Engineer: The target is the bacterial ribosomal silencing factor RsfS: MNSTDLAHRISDIIFTKKGFNVLAIDLRNLVSFTDYFVICSADSDTQVKAIADQVDKVLSDEGIKCWHKEGLRALSWVLLDYVDVVVHIFKKESRDFYNLEKLWGDAPSEKMKDPLEKTAVKAK

The starting antibody Fv, numbered sequentially along each chain, is: VH: QVQLQQWGAGLLKPSETLSLTCAVYGGSFDNYLWSWIRQPPGKGLEWIGEINDKGRPKYNPSLKSRVTMSVDTSKNQFSLKVSSVTAADTAVYFCARLQGEGSPKEVWGKGTTVTVSS VL: QSVLTQPPSASGTPGQRVSISCSGSSSDYDEELVWWYQQLPGTAPKLLIFLNNKRPSGVPDRFSGSKSGTSASLAISGLRSEDEADYYCAALDFDVEGWVFGTGTKVTVL

Here is the predicted structure of the unmutated complex.
Amino acid sequence: MNSTDLAHRISDIIFTKKGFNVLAIDLRNLVSFTDYFVICSADSDTQVKAIADQVDKVLSDEGIKCWHKEGLRALSWVLLDYVDVVVHIFKKESRDFYNLEKLWGDAPSEKMKDPLEKTAVKAK
Amino acid sequence: QVQLQQWGAGLLKPSETLSLTCAVYGGSFDNYLWSWIRQPPGKGLEWIGEINDKGRPKYNPSLKSRVTMSVDTSKNQFSLKVSSVTAADTAVYFCARLQGEGSPKEVWGKGTTVTVSS
Amino acid sequence: QSVLTQPPSASGTPGQRVSISCSGSSSDYDEELVWWYQQLPGTAPKLLIFLNNKRPSGVPDRFSGSKSGTSASLAISGLRSEDEADYYCAALDFDVEGWVFGTGTKVTVL
Repeated sequence: MNSTDLAHRISDIIFTKKGFNVLAIDLRNLVSFTDYFVICSADSDTQVKAIADQVDKVLSDEGIKCWHKEGLRALSWVLLDYVDVVVHIFKKESRDFYNLEKLWGDAPSEKMKDPLEKTAVKAK
Repeated sequence: QVQLQQWGAGLLKPSETLSLTCAVYGGSFDNYLWSWIRQPPGKGLEWIGEINDKGRPKYNPSLKSRVTMSVDTSKNQFSLKVSSVTAADTAVYFCARLQGEGSPKEVWGKGTTVTVSS
Repeated sequence: QSVLTQPPSASGTPGQRVSISCSGSSSDYDEELVWWYQQLPGTAPKLLIFLNNKRPSGVPDRFSGSKSGTSASLAISGLRSEDEADYYCAALDFDVEGWVFGTGTKVTVL
């Protein structure tokens, strides 16, 4: 699975736990330490944990191991490092404070869409 | 290149208020976190706090009661005040752009020496 | 306030490998990400390593970072006289809602 496919796969998993404002940032032409950030928001620390655990479980079941996890003590910001993709799961207030998407505003980005919403639009 | 230039009074008496300002040149002020870090003579680094471009601060809990940070977006500046200074506040004070993801967005000022007389 | 503990000093001769440890507290996810800084005398700190083991552009590959459990390490291979400096680890710690710097390690090149 290439880094673009992995970023999209992670986004789909995030939506299954109702993560929102999911953004993929393409860093391939800007840095050498990773290919993508995938950034999402959650409403509570419980939801942050649920998203992180689901991403970890689903990818592990598919044979993709998380290289490093950083769980912040208040669960305001969780980082999952898959080498070619780094996942950032924020409580929405922390996302606004840290503002990673604007920090990397020179990079191309894609606002990801819930697969179920894509299916509903096509059916119409 | 982004550069930080900092200034403020370098010699204070006990109980006075330390006031430092940092200006951002060669880049955007908006959408970044702006930090102050200090280093007492012969000692390590201590993070004082950070402030976003909207003026929302986060402070080191050990200093929170005495520290105020602010921004002036019209001048691309952010400032530090430390009230009720003592000799323990004698240090080199650095402004910096720290963002958690580090490179290539990190930049540091050259430092301002602040001495509190005894 | 959290403390990141480093040895106060380390030394080596030119060409040797020097390692500096950094240890601190952990969360339910067990590991905090670590940054490493070099501070040459009379200057501001310079970022060497971020996110445990990633090197900014322009930092020589003889500087490397690693993390195992609650302990992080900076290694300097092929030690040079210009590497004589103070070295600090740092972590972003949401319990203090900000950055925590390590106690610092003075590296001497013999």

Analyst: All structures and binding effects here are computed predictions, not experimental measurements.

Engineer: What happens on swapping heavy leucine 33 to phenylalanine?

Analyst: Heavy Leu33, in CDR-H1, rests against target Phe97 and Tyr98. Predicted binding is reduced, so the parent sequence stays as it is. The variant cannot be placed reliably on the target, which leaves no contacts to explain the result.

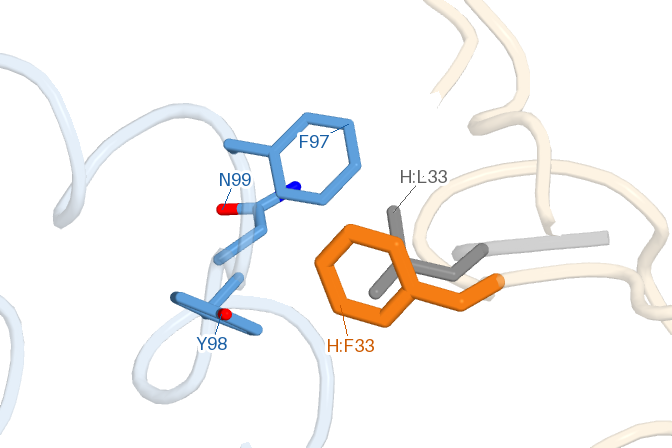
Heavy leucine 33 to phenylalanine, with the old side chain gray, the new one orange, and target Phe97, Tyr98 and Asn99 blue. Dashes in these pictures mark polar contacts in a single prediction; the discussion ignores those that don't recur across predictions.

Engineer: What about light glutamate 32 to glutamine?

Analyst: In CDR-L1, light Glu32 forms a salt bridge with target Arg73 and a backbone hydrogen bond to target Glu70, whose negative charge lies close to its own. The swap is predicted to boost binding and enters the parent sequence. Glutamine keeps the backbone bond and gives up the salt bridge. Relief from repulsion between the two carboxylates probably outweighs that loss.

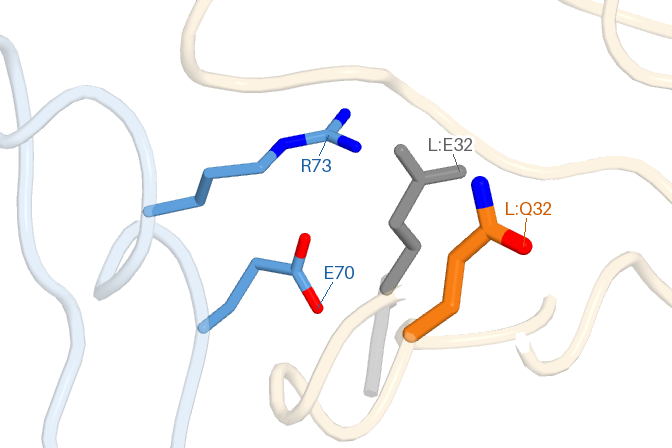
Light glutamine replacing glutamate 32, beside target Glu70 and Arg73.

Engineer: How does heavy glutamate 101 to tryptophan fare?

Analyst: In the parent sequence, this CDR-H3 glutamate touches target Phe37, Trp77 and Leu100 and hydrogen-bonds to target Trp104. Predicted binding is greatly improved, and the swap is carried forward. The tryptophan lies against target Phe37, Trp77, Leu79, Val86 and His88, a mostly hydrophobic patch on the strands. A broad indole ring likely suits this surface much better than a carboxylate, which is costly to remove from water.

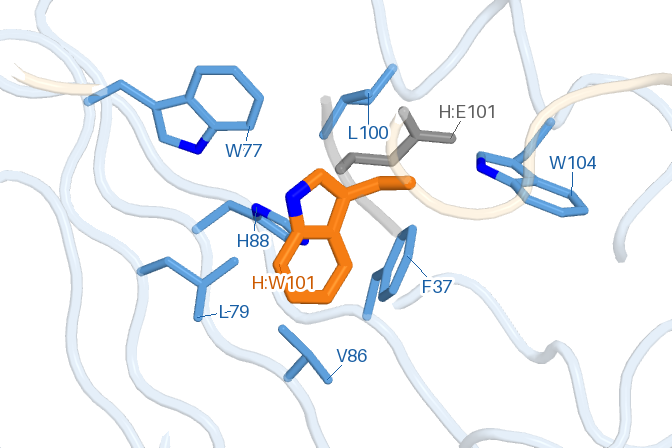
Heavy glutamate 101 to tryptophan, among target Phe37, Trp77, Leu79, Val86, His88, Leu100 and Trp104.

Engineer: And light leucine 51 to glutamate?

Analyst: Light Leu51, in CDR-L2, leans on Phe33 in a target loop. This swap is predicted to diminish binding sharply, so leucine stays. Glutamate finds no lasting contact with the target. The likely cost is the loss of a nonpolar partner for the phenyl ring, with nothing gained from the new charge.

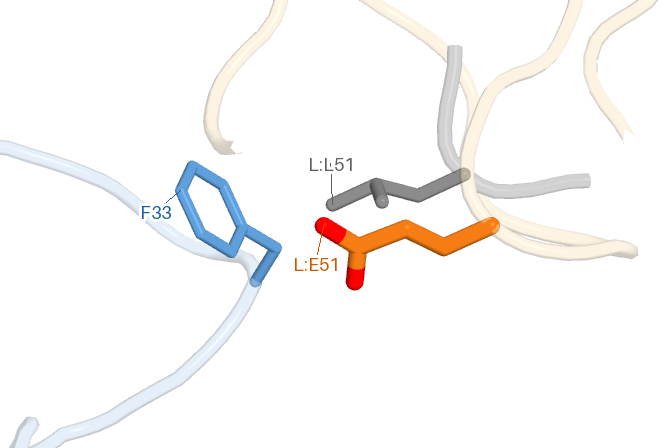
Light leucine 51 to glutamate, next to target Phe33.

Engineer: What does light leucine 51 to glycine do?

Analyst: It removes the side chain that meets target Phe33. Predicted binding is reduced, and the parent sequence stands. Glycine has no stable contact with the target, while contacts elsewhere are both gained and lost. Since an uncharged replacement also costs something, covering target Phe33 appears to matter in itself, though glycine may also loosen the loop.

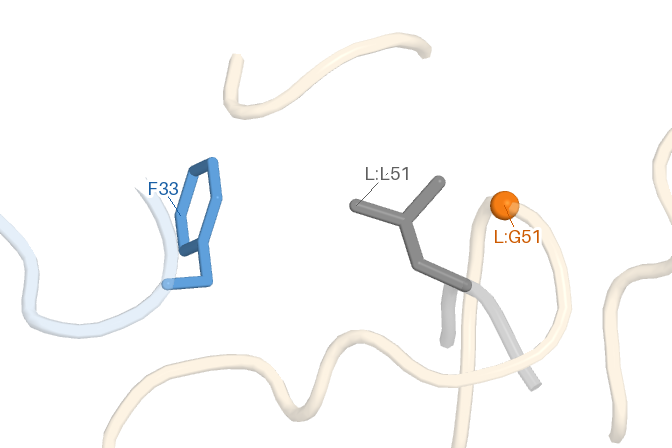
Light leucine 51 to glycine, shown with target Phe33.

Engineer: How about heavy tryptophan 101 to tyrosine?

Analyst: Heavy Trp101 spans target Phe37, Trp77, Leu79, Val86 and His88. With tyrosine, predicted binding is reduced, so tryptophan is retained. The smaller ring still meets target Trp77, Leu79 and His88, and there is a backbone hydrogen bond to target Trp104, but contact with target Phe37 and Val86 is gone. The patch seems to reward the reach of the indole more than aromatic character alone.

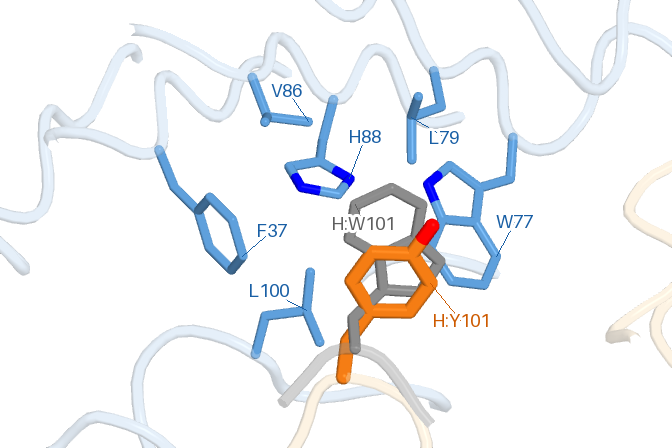
Heavy tryptophan 101 to tyrosine, amid target Phe37, Trp77, Leu79, Val86, His88 and Leu100.

Engineer: What comes of light leucine 33 to tyrosine?

Analyst: This CDR-L1 leucine sits against target His68 and makes a backbone hydrogen bond to target Glu70. The swap is predicted to boost binding strongly, and the variant becomes the parent sequence. Tyrosine preserves both interactions and adds a hydrogen bond to target Asp81. Its ring presumably does the packing that leucine does, while its hydroxyl supplies a donor that the leucine side chain lacks.

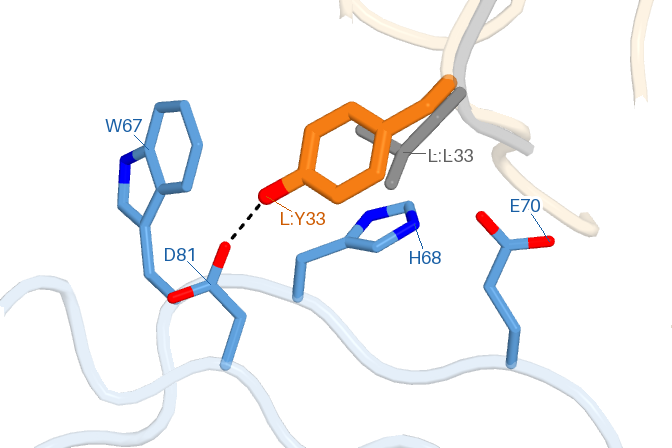
Light leucine 33 to tyrosine, with target Trp67, His68, Glu70 and Asp81.

Engineer: And light glutamate 97 to tyrosine?

Analyst: From CDR-L3, light Glu97 hydrogen-bonds to target Ser76 and Ser94 and touches target Tyr98. Predicted binding is reduced, and the swap is set aside. Tyrosine settles into no persistent contact with the target. A carboxylate can accept hydrogen bonds from both serine hydroxyls at once, an arrangement that a bulky phenol probably cannot reproduce.

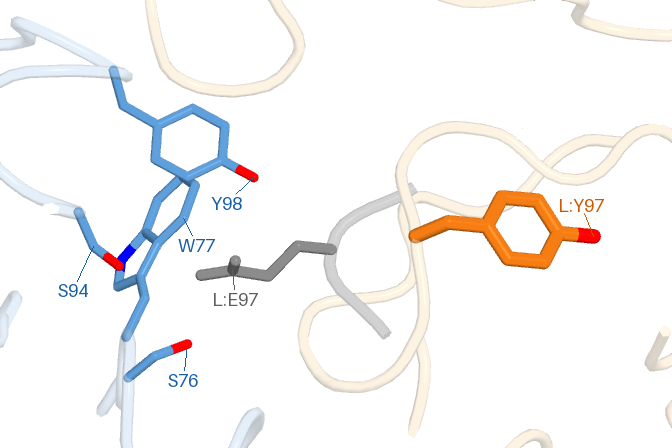
Light glutamate 97 to tyrosine, near target Ser76, Trp77, Ser94 and Tyr98.

Engineer: How does heavy leucine 33 to phenylalanine behave in the present parent sequence?

Analyst: The leucine still contacts target Phe97 and Tyr98. Here too the swap is predicted to diminish binding, and it is not kept. In this variant the phenylalanine touches target Tyr98 and Leu103 but leaves target Phe97. That suggests the branched leucine fits against the aromatic pair better than a larger, flat ring does.

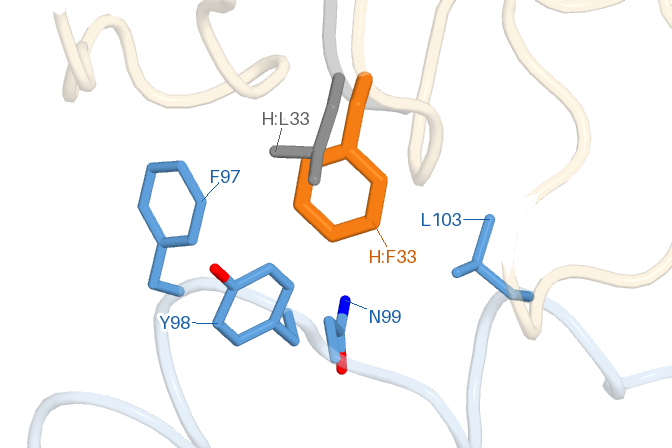
Heavy leucine 33 to phenylalanine, alongside target Phe97, Tyr98, Asn99 and Leu103.

Engineer: What is the effect of heavy serine 103 to methionine?

Analyst: Heavy Ser103, in CDR-H3, hydrogen-bonds to the backbone of target Leu103 and lies against target Trp104. Predicted binding is essentially unchanged, and serine remains. Methionine only grazes target Leu103. Losing the serine's contacts at so little cost implies that they contribute little overall.

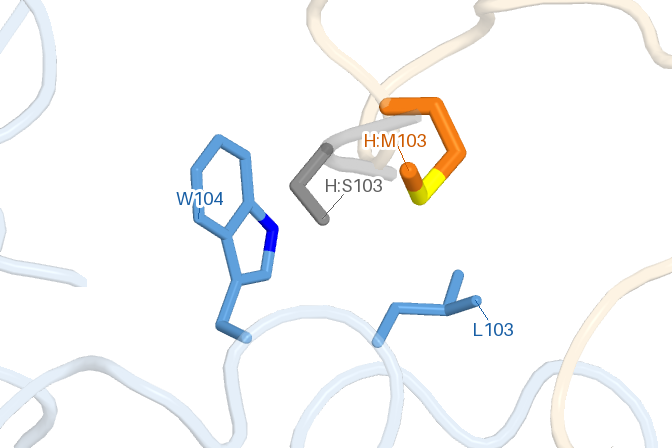
Heavy serine 103 to methionine, beside target Leu103 and Trp104.

Engineer: What about light tyrosine 33 to glutamine?

Analyst: Light Tyr33 rests on target His68, with a hydrogen bond to target Asp81 and a backbone one to target Glu70. The variant has reduced predicted binding, so tyrosine stays. Glutamine still touches target His68 and bonds to target Asp81, but the backbone bond to target Glu70 disappears, as does the bond from heavy Ser103 to target Leu103. Reaching the aspartate is apparently not enough, and the rigid ring may also pack better and steady the loop.

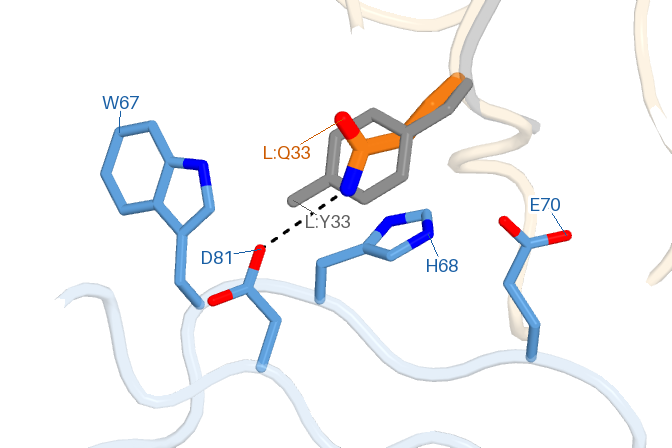
Light tyrosine 33 to glutamine, with target Trp67, His68, Glu70 and Asp81.

Engineer: And heavy asparagine 31 to aspartate?

Analyst: This CDR-H1 asparagine hydrogen-bonds to target Asn99 and touches target Lys102. The swap leaves predicted binding about the same and is not adopted. Aspartate keeps the lysine contact and makes a backbone hydrogen bond to target Asn99. No salt bridge with the lysine appears, which may be why the added charge brings no clear gain.

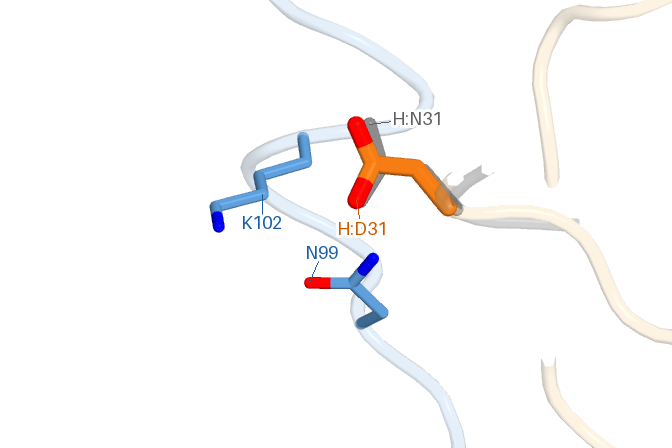
Heavy asparagine 31 to aspartate, near target Asn99 and Lys102.

Engineer: How does light glutamate 97 to phenylalanine do?

Analyst: The glutamate links target Ser76 and Ser94 through hydrogen bonds while contacting target Tyr98. Phenylalanine is predicted to diminish binding, so the parent sequence holds. Its ring reaches target Ser76 and Tyr98 but makes neither hydrogen bond, and heavy Lys58 loses touch with target Tyr98. Together with the tyrosine variant, this points to the serine bonds being worth more than aromatic bulk.

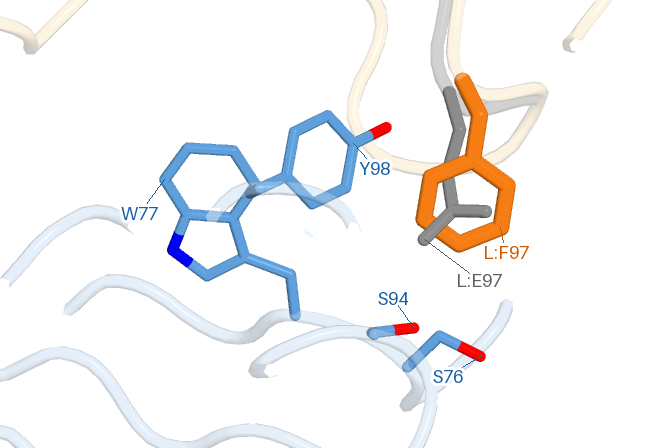
Light glutamate 97 to phenylalanine, among target Ser76, Trp77, Ser94 and Tyr98.

Engineer: What happens with light leucine 51 to phenylalanine?

Analyst: Light Leu51 sits against target Phe33. Predicted binding is about unchanged, and leucine is kept. Phenylalanine maintains that contact, although heavy Ser103 loses its hold on target Leu103 and Trp104. Set beside glutamate and glycine, the result suggests that this position needs a sizeable nonpolar side chain, with some freedom in shape.

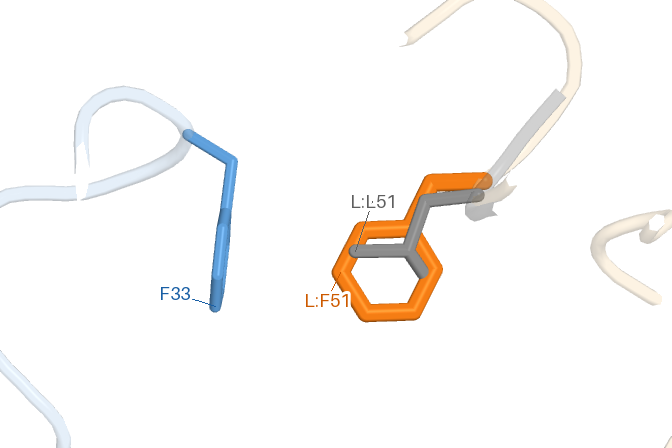
Light leucine 51 to phenylalanine, next to target Phe33.

Engineer: Which sequence ranks highest overall?

Analyst: It combines light glutamate 32 to glutamine, heavy glutamate 101 to tryptophan and light leucine 33 to tyrosine. Its predicted binding is greatly improved over the start, and its interface is modelled with confidence: VH: QVQLQQWGAGLLKPSETLSLTCAVYGGSFDNYLWSWIRQPPGKGLEWIGEINDKGRPKYNPSLKSRVTMSVDTSKNQFSLKVSSVTAADTAVYFCARLQGWGSPKEVWGKGTTVTVSS VL: QSVLTQPPSASGTPGQRVSISCSGSSSDYDEQYVWWYQQLPGTAPKLLIFLNNKRPSGVPDRFSGSKSGTSASLAISGLRSEDEADYYCAALDFDVEGWVFGTGTKVTVL

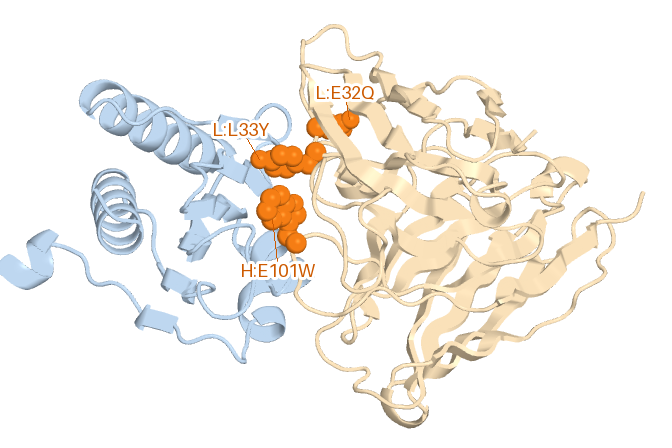
The whole final complex, with the target pale blue, the binder pale orange and the side chains that differ from the start as orange spheres.

Engineer: So what does this target want from a binder?

Analyst: Above all, the predictions favor tryptophan at heavy 101, covering target Phe37, Trp77, Leu79, Val86 and His88, and tyrosine at light 33, combining contact with target His68 and a hydrogen bond to target Asp81. Around these, they favor leucine at heavy 33 against target Phe97 and Tyr98, leucine or phenylalanine at light 51 against target Phe33, glutamate at light 97 for target Ser76 and Ser94, and neutral glutamine at light 32. Heavy 31 and heavy 103 each tolerate the one alternative considered.

The predictions disfavor negative charge on the hydrophobic patch, beside target Phe33 or close to target Glu70. They also weigh against shrinking the side chains at heavy 101, light 33 and light 51, and against aromatic rings at heavy 33 or light 97, where extra bulk seems to cost a better fit or useful hydrogen bonds.